# Nanobody designs against chorismate mutase

Target, chorismate mutase: MIAIRGAITVNVDSKEAILEGTELMLRTIIEENNLNDDEIISIVFSATKDLTQIYPAVAARNLGITCASLLCVQEMYVAESLAKCLRILMHVEKNLLQKDIKHVYLRDAKILRPDLTKKG

Starting nanobody, numbered sequentially along the chain: DVQLVESGGGLVNPGGSLRLSCAASGRTFSEYAYGWFRQAPGKEREFVVAILPSGTTYDAVSLEGRFTISRDNAKNTVYLQINSLRPEDTAVYYCASTEETRLIRLRNEEVYDYWGQGTLVTVSS

In silico complex, binder last:
Amino acid sequence: MIAIRGAITVNVDSKEAILEGTELMLRTIIEENNLNDDEIISIVFSATKDLTQIYPAVAARNLGITCASLLCVQEMYVAESLAKCLRILMHVEKNLLQKDIKHVYLRDAKILRPDLTKKG
Amino acid sequence: DVQLVESGGGLVNPGGSLRLSCAASGRTFSEYAYGWFRQAPGKEREFVVAILPSGTTYDAVSLEGRFTISRDNAKNTVYLQINSLRPEDTAVYYCASTEETRLIRLRNEEVYDYWGQGTLVTVSS
């Protein structure tokens, strides 16, 4: 079993923006890791408190994700943290090593990758 | 039995646009989902874009929205609009059909039962 992280920001607290951002993040995770629907065990979504218009998990249903267990939570508030941020913790059953998985950080959420270093 | 015939391939300049057609023969066109895949020389075939009978679409994120699928149930035809063509888009493009109803699964070649023979798109420099 492996765990994949994702994060993305949206420009506005709207149903459309939350769904669009969550769908992009989910599609990117699935494509970069070559995942099938039945390999996804669970998805925990978090949203910062400034995102209120819809559950991010609706994006997963719109994509036809049917096997995974879905949970939406509110992101713990931290002063001066990134606003309008959607995150995912996804658990996957696939024959891959944890070191070989590709985490996804999109838009302004790229600042959340402290483990990213400049490598040649 | 479904037969799929792609057309509209050819030589195009970078930055150009091209529309491919996929003519489907057989019964029940409106009940199938359709996908476009492509295979560049020396590479594995890859997913491009797909459409459900409902008209809902799913496109490969890496292609940056440059590929748009549509269907015309009256003509039993599926289209692929390719914009802002790049040399790396040079490939044989394949149309395929499936009874799959879940959007996320349409990226998987294994769910497609019927395939066309492909049409070549060459983007020159």
């Amino acid at each position: 079993m492996i765990a994949i992280r994702g994060a993305i920001t949206v420009n506005v607290d709207s149903k459309e923006a939350i769904l669009e951002g969550t769908e992009l993040m989910l599609r990117t995770i699935i494509e970069e890791n070559n995942l099938n629907d039945d390999e996804i065990i669970s998805i925990v979504f978090s949203a910062t408190k400034d995102l209120t218009q819809i559950y991010p998990a609706v994006a997963a249903r719109n994509l036809g994700i049917t096997c995974a267990s879905l949970l939406c939570v509110q992101e713990m508030y931290v002063a001066e943290s990134l606003a309008k941020c959607l995150r995912i913790l996804m658990h996957v059953e696939k024959n891959l090593l944890q070191k070989d998985i590709k985490h996804v950080y999109l838009r302004d959420a790229k600042i959340l990758r402290p483990d990213l270093t400049k490598k040649g | 039995d479904v037969q799929l015939v792609e057309s509209g391939g050819g030589l195009v300049n970078p930055g150009g646009s091209l529309r491919l057609s996929c003519a489907a023969s057989g019964r029940t066109f409106s009940e199938y989902a359709y996908g476009w895949f492509r295979q560049a020389p020396g590479k594995e075939r890859e997913f491009v874009v797909a459409i459900l009978p409902s008209g809902t679409t799913y496109d490969a994120v890496s292609l940056e929205g440059r590929f748009t699928i549509s269907r015309d149930n009256a003509k039993n035809t599926v289209y692929l609009q390719i914009n802002s063509l790049r040399p790396e888009d040079t490939a044989v493009y394949y149309c395929a059909s499936t009874e799959e109803t879940r959007l996320i699964r349409l990226r998987n070649e294994e769910v497609y039962d019927y395939w066309g023979q492909g049409t070549l798109v060459t983007v020159s420099s």

All structures and binding outcomes here were computed, and none was measured in an assay.

## 1. p.Asp59Arg + p.Leu103Phe + p.Arg107Phe

Against p.Asp59Arg + p.Leu103Phe + p.Arg107Phe, the starting design remained the incumbent and by far the better predicted binder. Its CDR2 Asp59 had a salt bridge and a backbone hydrogen bond with target Arg27. In CDR3, Leu103 touched target Leu63, while Arg107 lay against target Ile30 and Glu31 and hydrogen-bonded to the Leu35 backbone. The mutant could not be placed reliably. Charge repulsion at Arg27 was one plausible cause.

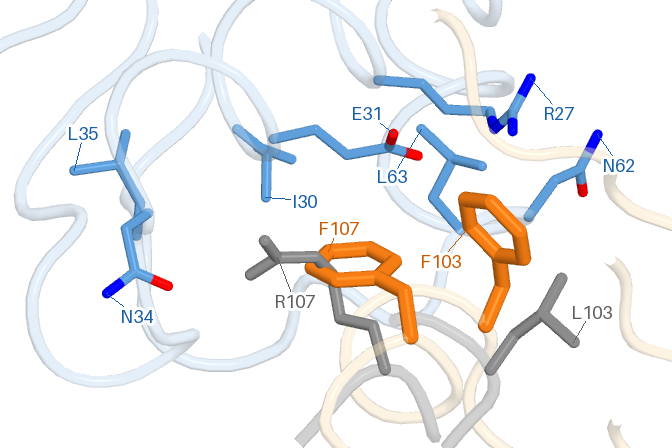
Binder p.Arg107Phe and p.Leu103Phe, old side chains gray and new ones orange, with target residues including Ile30, Glu31, Leu35 and Leu63 in blue. Each close-up shows one of several predicted models, with close polar atoms joined by dashes; the text follows the consensus of the predictions, so the two can differ.

## 2. p.Ile104Asn

Judged against the incumbent, the p.Ile104Asn mutant's predicted hold was much looser. CDR3 Ile104 had rested against target Ile30 and Asp37, with a backbone-to-backbone hydrogen bond to Leu63. Asparagine left no dependable binding mode, suggesting that a polar amide was a poor substitute for branched hydrocarbon beside Ile30.

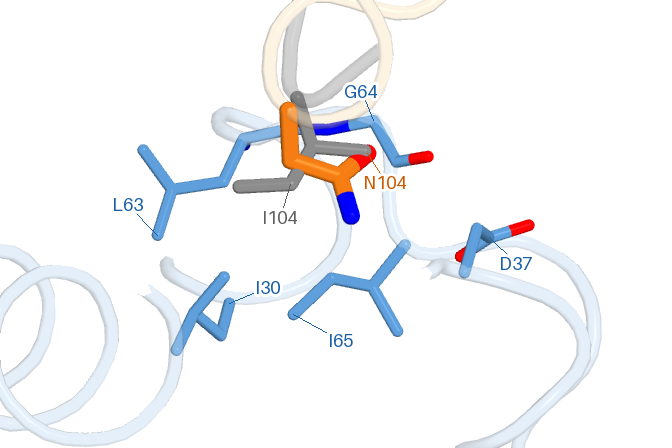
Binder p.Ile104Asn with target Ile30, Asp37, Leu63, Gly64 and Ile65.

## 3. p.Leu103Met + p.Ile104Tyr + p.Arg107Val

The p.Leu103Met + p.Ile104Tyr + p.Arg107Val mutant was predicted to bind far less tightly than the incumbent. These CDR3 positions had covered target Leu63, Ile30 and Glu31, and the mutant's placement was uncertain. Tyrosine may have been too bulky at 104, and valine could not reproduce arginine's reach toward the target's Leu35 backbone.

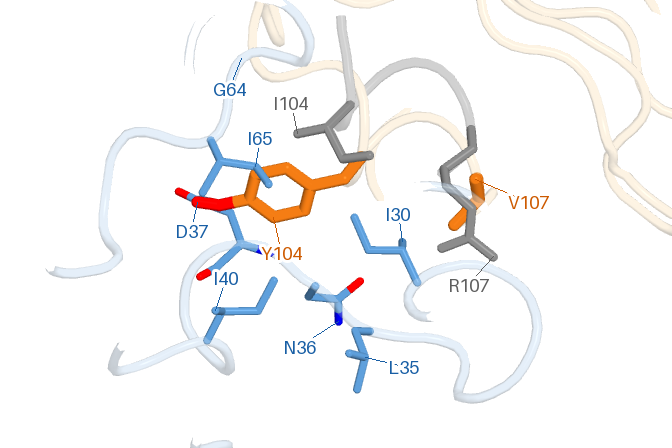
Binder p.Ile104Tyr and p.Arg107Val with target residues including Ile30, Leu35 and Asp37.

## 4. p.Arg102Gln + p.Arg105Asp + p.Asn108Ser

My read on p.Arg102Gln + p.Arg105Asp + p.Asn108Ser was a large loss in predicted affinity. In CDR3, Arg102 had formed a salt bridge with target Asp37 and a hydrogen bond with Thr66. Binder Arg105 had grazed Asp37, and binder Asn108 had hydrogen-bonded to target Asn36. No credible complex emerged, perhaps because positive charge near Asp37 had given way to negative.

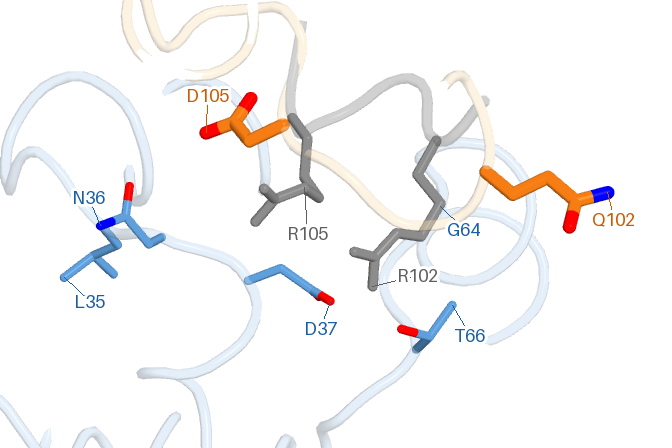
Binder p.Arg102Gln and p.Arg105Asp, laid onto the earlier design's pose, with target residues including Asp37 and Thr66.

## 5. p.Tyr58Trp

With p.Tyr58Trp, predicted affinity increased greatly, and this mutant became the incumbent. CDR2 Tyr58 had sat against Arg27 and Leu63, both in target helices. Tryptophan kept those contacts, reached target Ile30 and hydrogen-bonded to Glu31. The larger indole ring probably covered more nonpolar surface while offering its NH to the carboxylate.

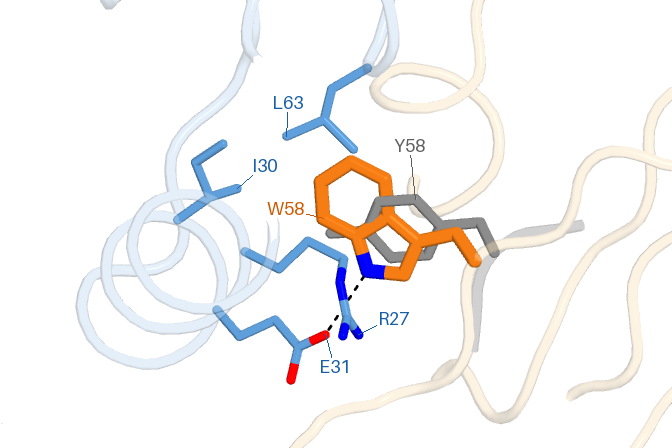
Binder p.Tyr58Trp with target Arg27, Ile30, Glu31 and Leu63.

## 6. p.Trp58Phe

In the p.Trp58Phe mutant, predicted recognition of the target was much poorer than in the incumbent. Phenylalanine, smaller and without a hydrogen-bond donor, still met target Arg27 and Leu63 but lost Ile30 and the bond to Glu31. Binder framework residue Val61 also lost its packing against target Leu24 and Glu31. New hydrogen bonds from binder Ser62 to Glu31 evidently did not compensate.

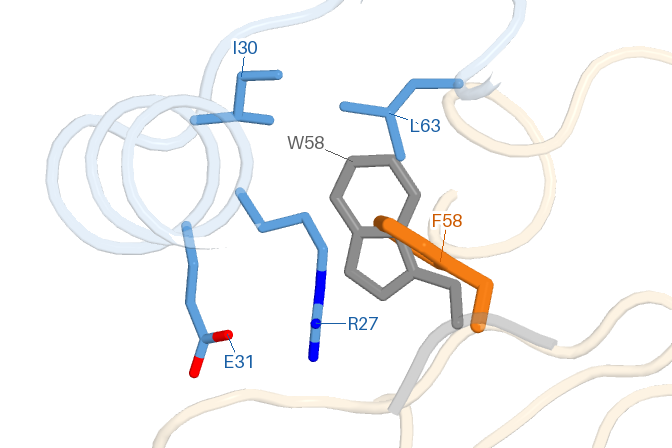
Binder p.Trp58Phe with target Arg27, Ile30, Glu31 and Leu63.

## 7. p.Arg102Met + p.Leu103Tyr + p.Arg107Asp

Set against p.Arg102Met + p.Leu103Tyr + p.Arg107Asp, the incumbent was predicted to be much the better binder. The mutant had no trustworthy orientation. Methionine could not make binder Arg102's polar bonds to target Asp37 and Thr66, tyrosine added bulk by target Leu63, and aspartate brought negative charge toward target Glu31. Any of these could have contributed.

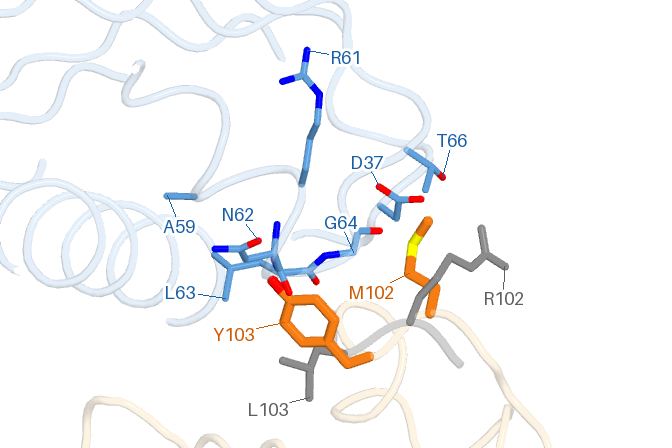
Binder p.Arg102Met and p.Leu103Tyr, laid onto the earlier design's pose, with target residues including Asp37, Leu63 and Thr66.

## 8. p.Asp59Lys + p.Arg102Asn + p.Arg107Val

The p.Asp59Lys + p.Arg102Asn + p.Arg107Val mutant's modelled hold was far looser than the incumbent's. Binder Lys59 only brushed target Arg27 and Glu31, forfeiting aspartate's bonds. Binder Asn102 hydrogen-bonded to target Asp37 but no longer reached Gly64 or Thr66, and binder Val107 made no lasting contact. Binder Ile104 picked up target Asn36 and lost its backbone bond to Leu63, suggesting that CDR3 had slipped.

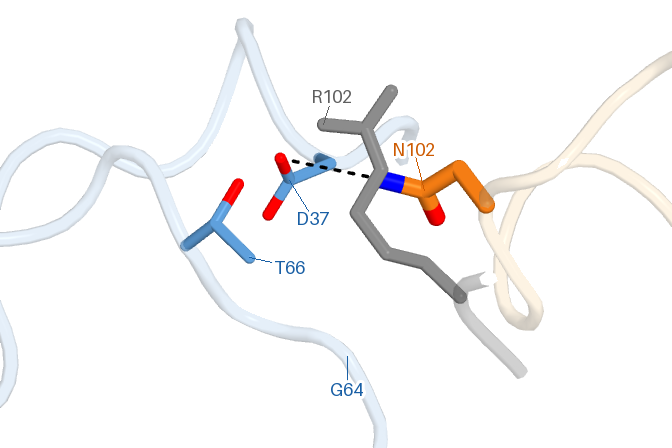
Binder p.Arg102Asn with target Asp37, Gly64 and Thr66.

## 9. p.Arg102Val + p.Leu103Val + p.Ile104Leu

The p.Arg102Val + p.Leu103Val + p.Ile104Leu mutant was expected to bind much less tightly than the incumbent. Binder Val102 touched target Asp37 without arginine's polar bonds, and binder Val103 scarcely reached target Leu63. Binder Leu104 lay against target Asn36 and Asp37, giving up Ile30, Gly64, Ile65 and the Leu63 backbone bond. Binder Val61 also left target Leu24. Hydrophobic character alone apparently could not keep this loop seated.

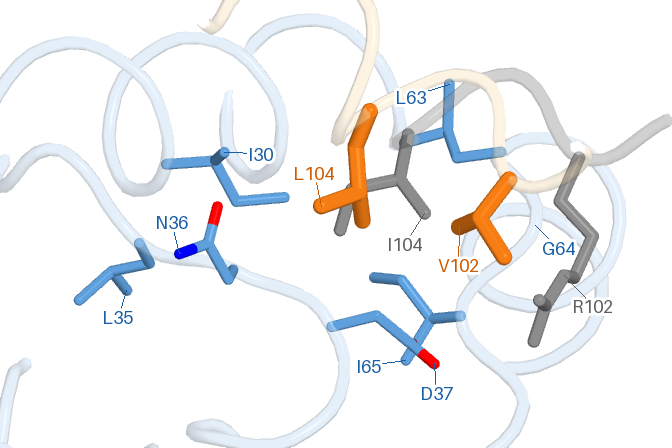
Binder p.Ile104Leu and p.Arg102Val with target residues including Ile30, Asn36, Asp37 and Leu63.

## 10. p.Leu52Thr + p.Thr98Ser + p.Asn108Arg

I read p.Leu52Thr + p.Thr98Ser + p.Asn108Arg as a gain in predicted affinity, and it was carried forward as the incumbent. Binder positions 52 (CDR2) and 98 (CDR3) had no persistent target contact before or after. At binder position 108, asparagine's hydrogen bond to target Asn36 gave way to arginine lying against that residue. This exchange did not clearly explain the gain, and no mutation could be credited alone.

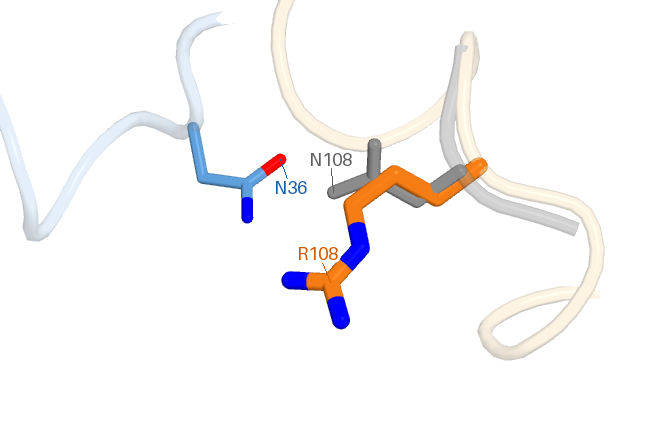
Binder p.Asn108Arg with target Asn36.

## 11. p.Asp59Met + p.Arg105Ser + p.Arg108Tyr

With p.Asp59Met + p.Arg105Ser + p.Arg108Tyr, computed affinity fell sharply. Binder Met59 kept the backbone bond to target Arg27 but not the salt bridge, and binder Ser105 lost arginine's faint contact with target Asp37. Binder Tyr108 both touched and hydrogen-bonded to target Asn36. Elsewhere, binder Val61, Ile104 and Arg107 parted from target Leu24, Ile65 and Ile30, respectively. The lost charge pair and looser packing probably outweighed the new bond.

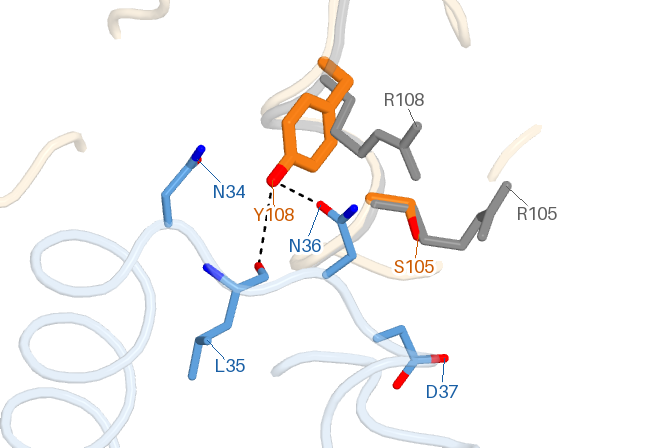
Binder p.Arg108Tyr and p.Arg105Ser with target Asn34, Leu35, Asn36 and Asp37.

## 12. p.Trp58Asp + p.Arg107Met + p.Arg108His

In the p.Trp58Asp + p.Arg107Met + p.Arg108His mutant, modelled recognition was far poorer than in the incumbent. The original side chains had engaged target Arg27, Ile30, Glu31, Leu35, Asn36 and Leu63, and no reliable arrangement formed without them. Replacing the indole with a small acid near target Glu31 was a likely contributor, although it was not tried alone.

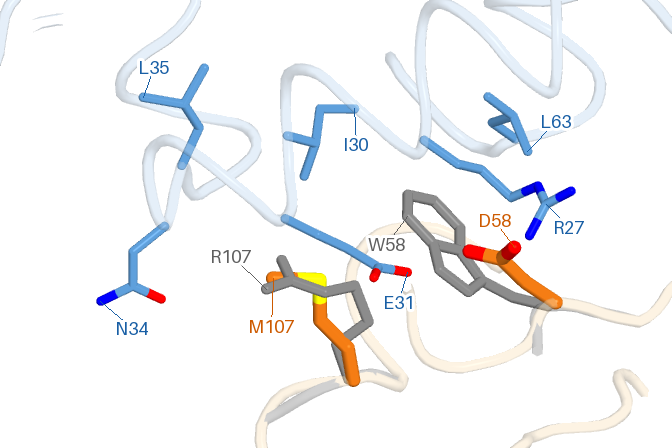
Binder p.Trp58Asp and p.Arg107Met, laid onto the earlier design's pose, with target residues including Arg27, Ile30, Glu31 and Leu35.

## 13. p.Arg107Glu

Faced with p.Arg107Glu, the incumbent stayed the better predicted binder by a wide margin. Binder Arg107 had leaned on target Ile30 and hydrogen-bonded to the Leu35 backbone, and this one substitution left the binding mode unresolved. Glutamate cannot donate such a bond and may have repelled target Glu31. Since mutants with neutral replacements had also fared badly, arginine's length and donor groups may have mattered alongside its charge.

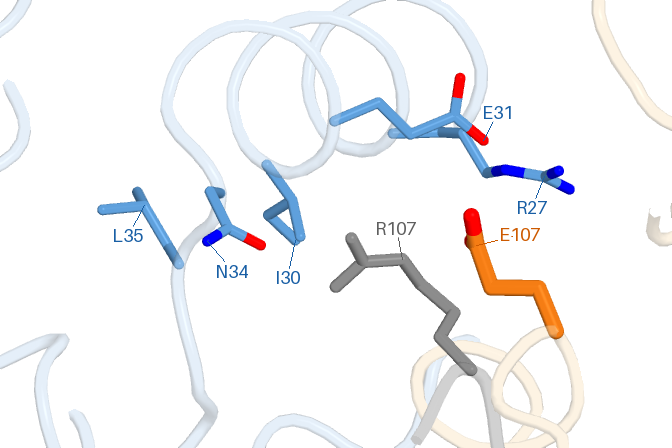
Binder p.Arg107Glu with target Arg27, Ile30, Glu31, Asn34 and Leu35.

## 14. p.Leu103Ala

Judged against the incumbent, the p.Leu103Ala mutant's predicted hold was looser. Alanine still touched target Leu63, but binder Arg107 lost contact with target Ile30. Leucine's larger side chain probably buried more surface and may have helped to position the rest of CDR3.

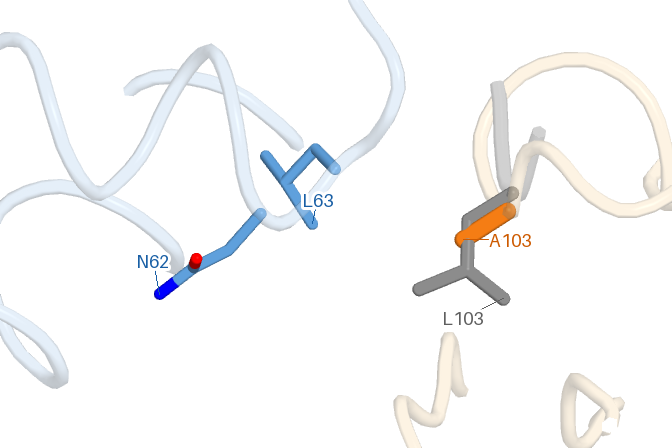
Binder p.Leu103Ala with target Asn62 and Leu63.

## 15. p.Trp58Tyr + p.Glu99Ser + p.Leu103Arg

The p.Trp58Tyr + p.Glu99Ser + p.Leu103Arg mutant was predicted to bind less tightly than the incumbent. Binder Tyr58 kept target Arg27, Leu63 and a hydrogen bond to Glu31, but missed Ile30. CDR3 position 99 stayed off the interface. Binder Arg103 still touched target Leu63 and added a salt bridge to Glu23 and a hydrogen bond to the Asn62 backbone. Binder Ile104 traded target Asp37 for packing against Leu63, and binder Arg107 left Ile30. The new polar bonds apparently did not offset the reduced coverage of Ile30.

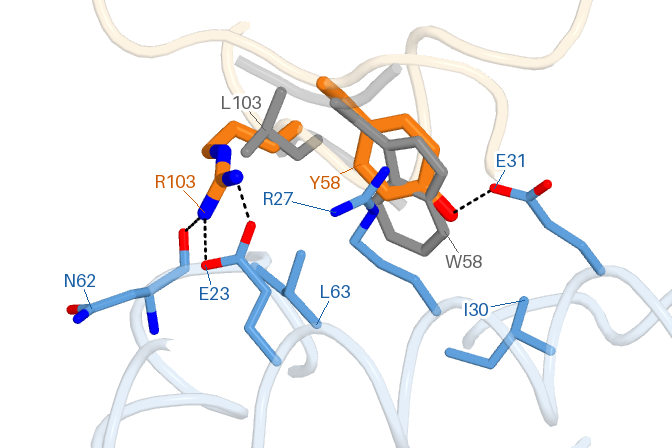
Binder p.Trp58Tyr and p.Leu103Arg with target Glu23, Arg27, Ile30, Glu31, Asn62 and Leu63.

## 16. p.Tyr32Arg + p.Ala33Ser + p.Val111Ser

My read on p.Tyr32Arg + p.Ala33Ser + p.Val111Ser was a gain in predicted affinity, making it the new incumbent. Binder positions 32 and 33 (CDR1) and 111 (CDR3) had no sustained target contact before or after, so their contacts did not explain the result. An indirect effect on loop shape was possible.

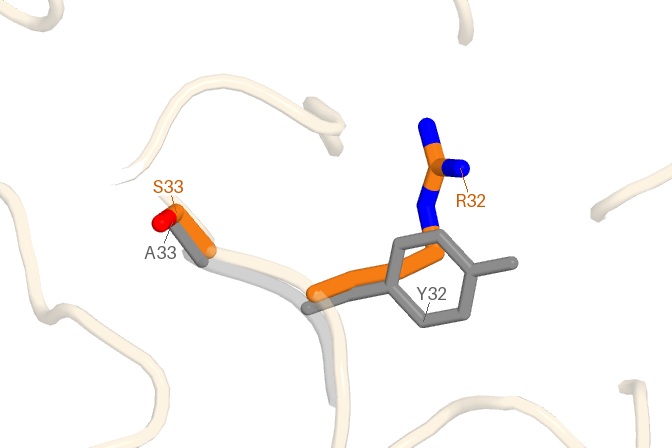
Binder p.Tyr32Arg and p.Ala33Ser, with no target residue close enough to be drawn.

## The best design and what the target favored

Mutant 16 was the best overall, with a confidently modelled interface and far better predicted binding than the start. It carried p.Tyr32Arg + p.Ala33Ser + p.Leu52Thr + p.Tyr58Trp + p.Thr98Ser + p.Asn108Arg + p.Val111Ser.

Final sequence: DVQLVESGGGLVNPGGSLRLSCAASGRTFSERSYGWFRQAPGKEREFVVAITPSGTTWDAVSLEGRFTISRDNAKNTVYLQINSLRPEDTAVYYCASSEETRLIRLRREESYDYWGQGTLVTVSS

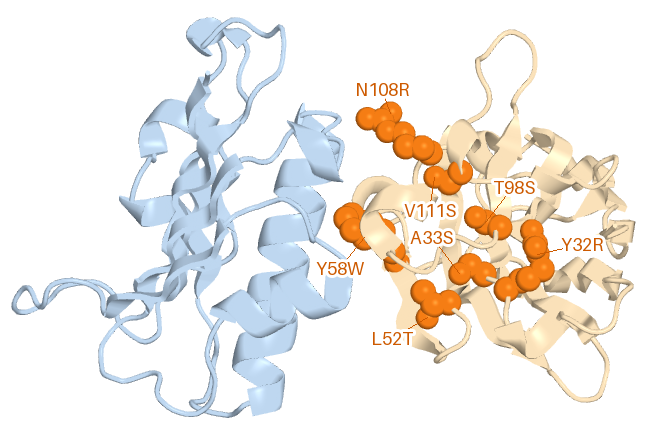
The final complex, with the target pale blue, the binder pale orange and side chains that differ from the start as orange spheres.

On the target's helical face, the predictions favored tryptophan at binder position 58, spanning Arg27, Ile30 and Leu63 and bonding to Glu31. They also favored an acidic residue at 59 opposite Arg27, although that position never changed alone. Binder Val61 completed this side against target Leu24, Arg27 and Glu31.

In CDR3, they favored leucine at 103 against target Leu63, isoleucine at 104 against Ile30, Gly64 and Ile65 with its backbone bonded to Leu63, and arginine at 107 reaching the Leu35 backbone. Evidence for the other arginines came only from combined mutations. In the final model, binder Arg102 hydrogen-bonded to target Thr66, binder Arg105 had taken over the salt bridge to Asp37, and binder Arg108 touched and hydrogen-bonded to Asn36.

The predictions argued against smaller rings at binder position 58, alanine at 103, a polar amide at 104 and an acid at 107. They also disfavored combinations that removed the charges facing target Arg27 and Asp37, or that gained polar bonds while giving up packing around target Ile30.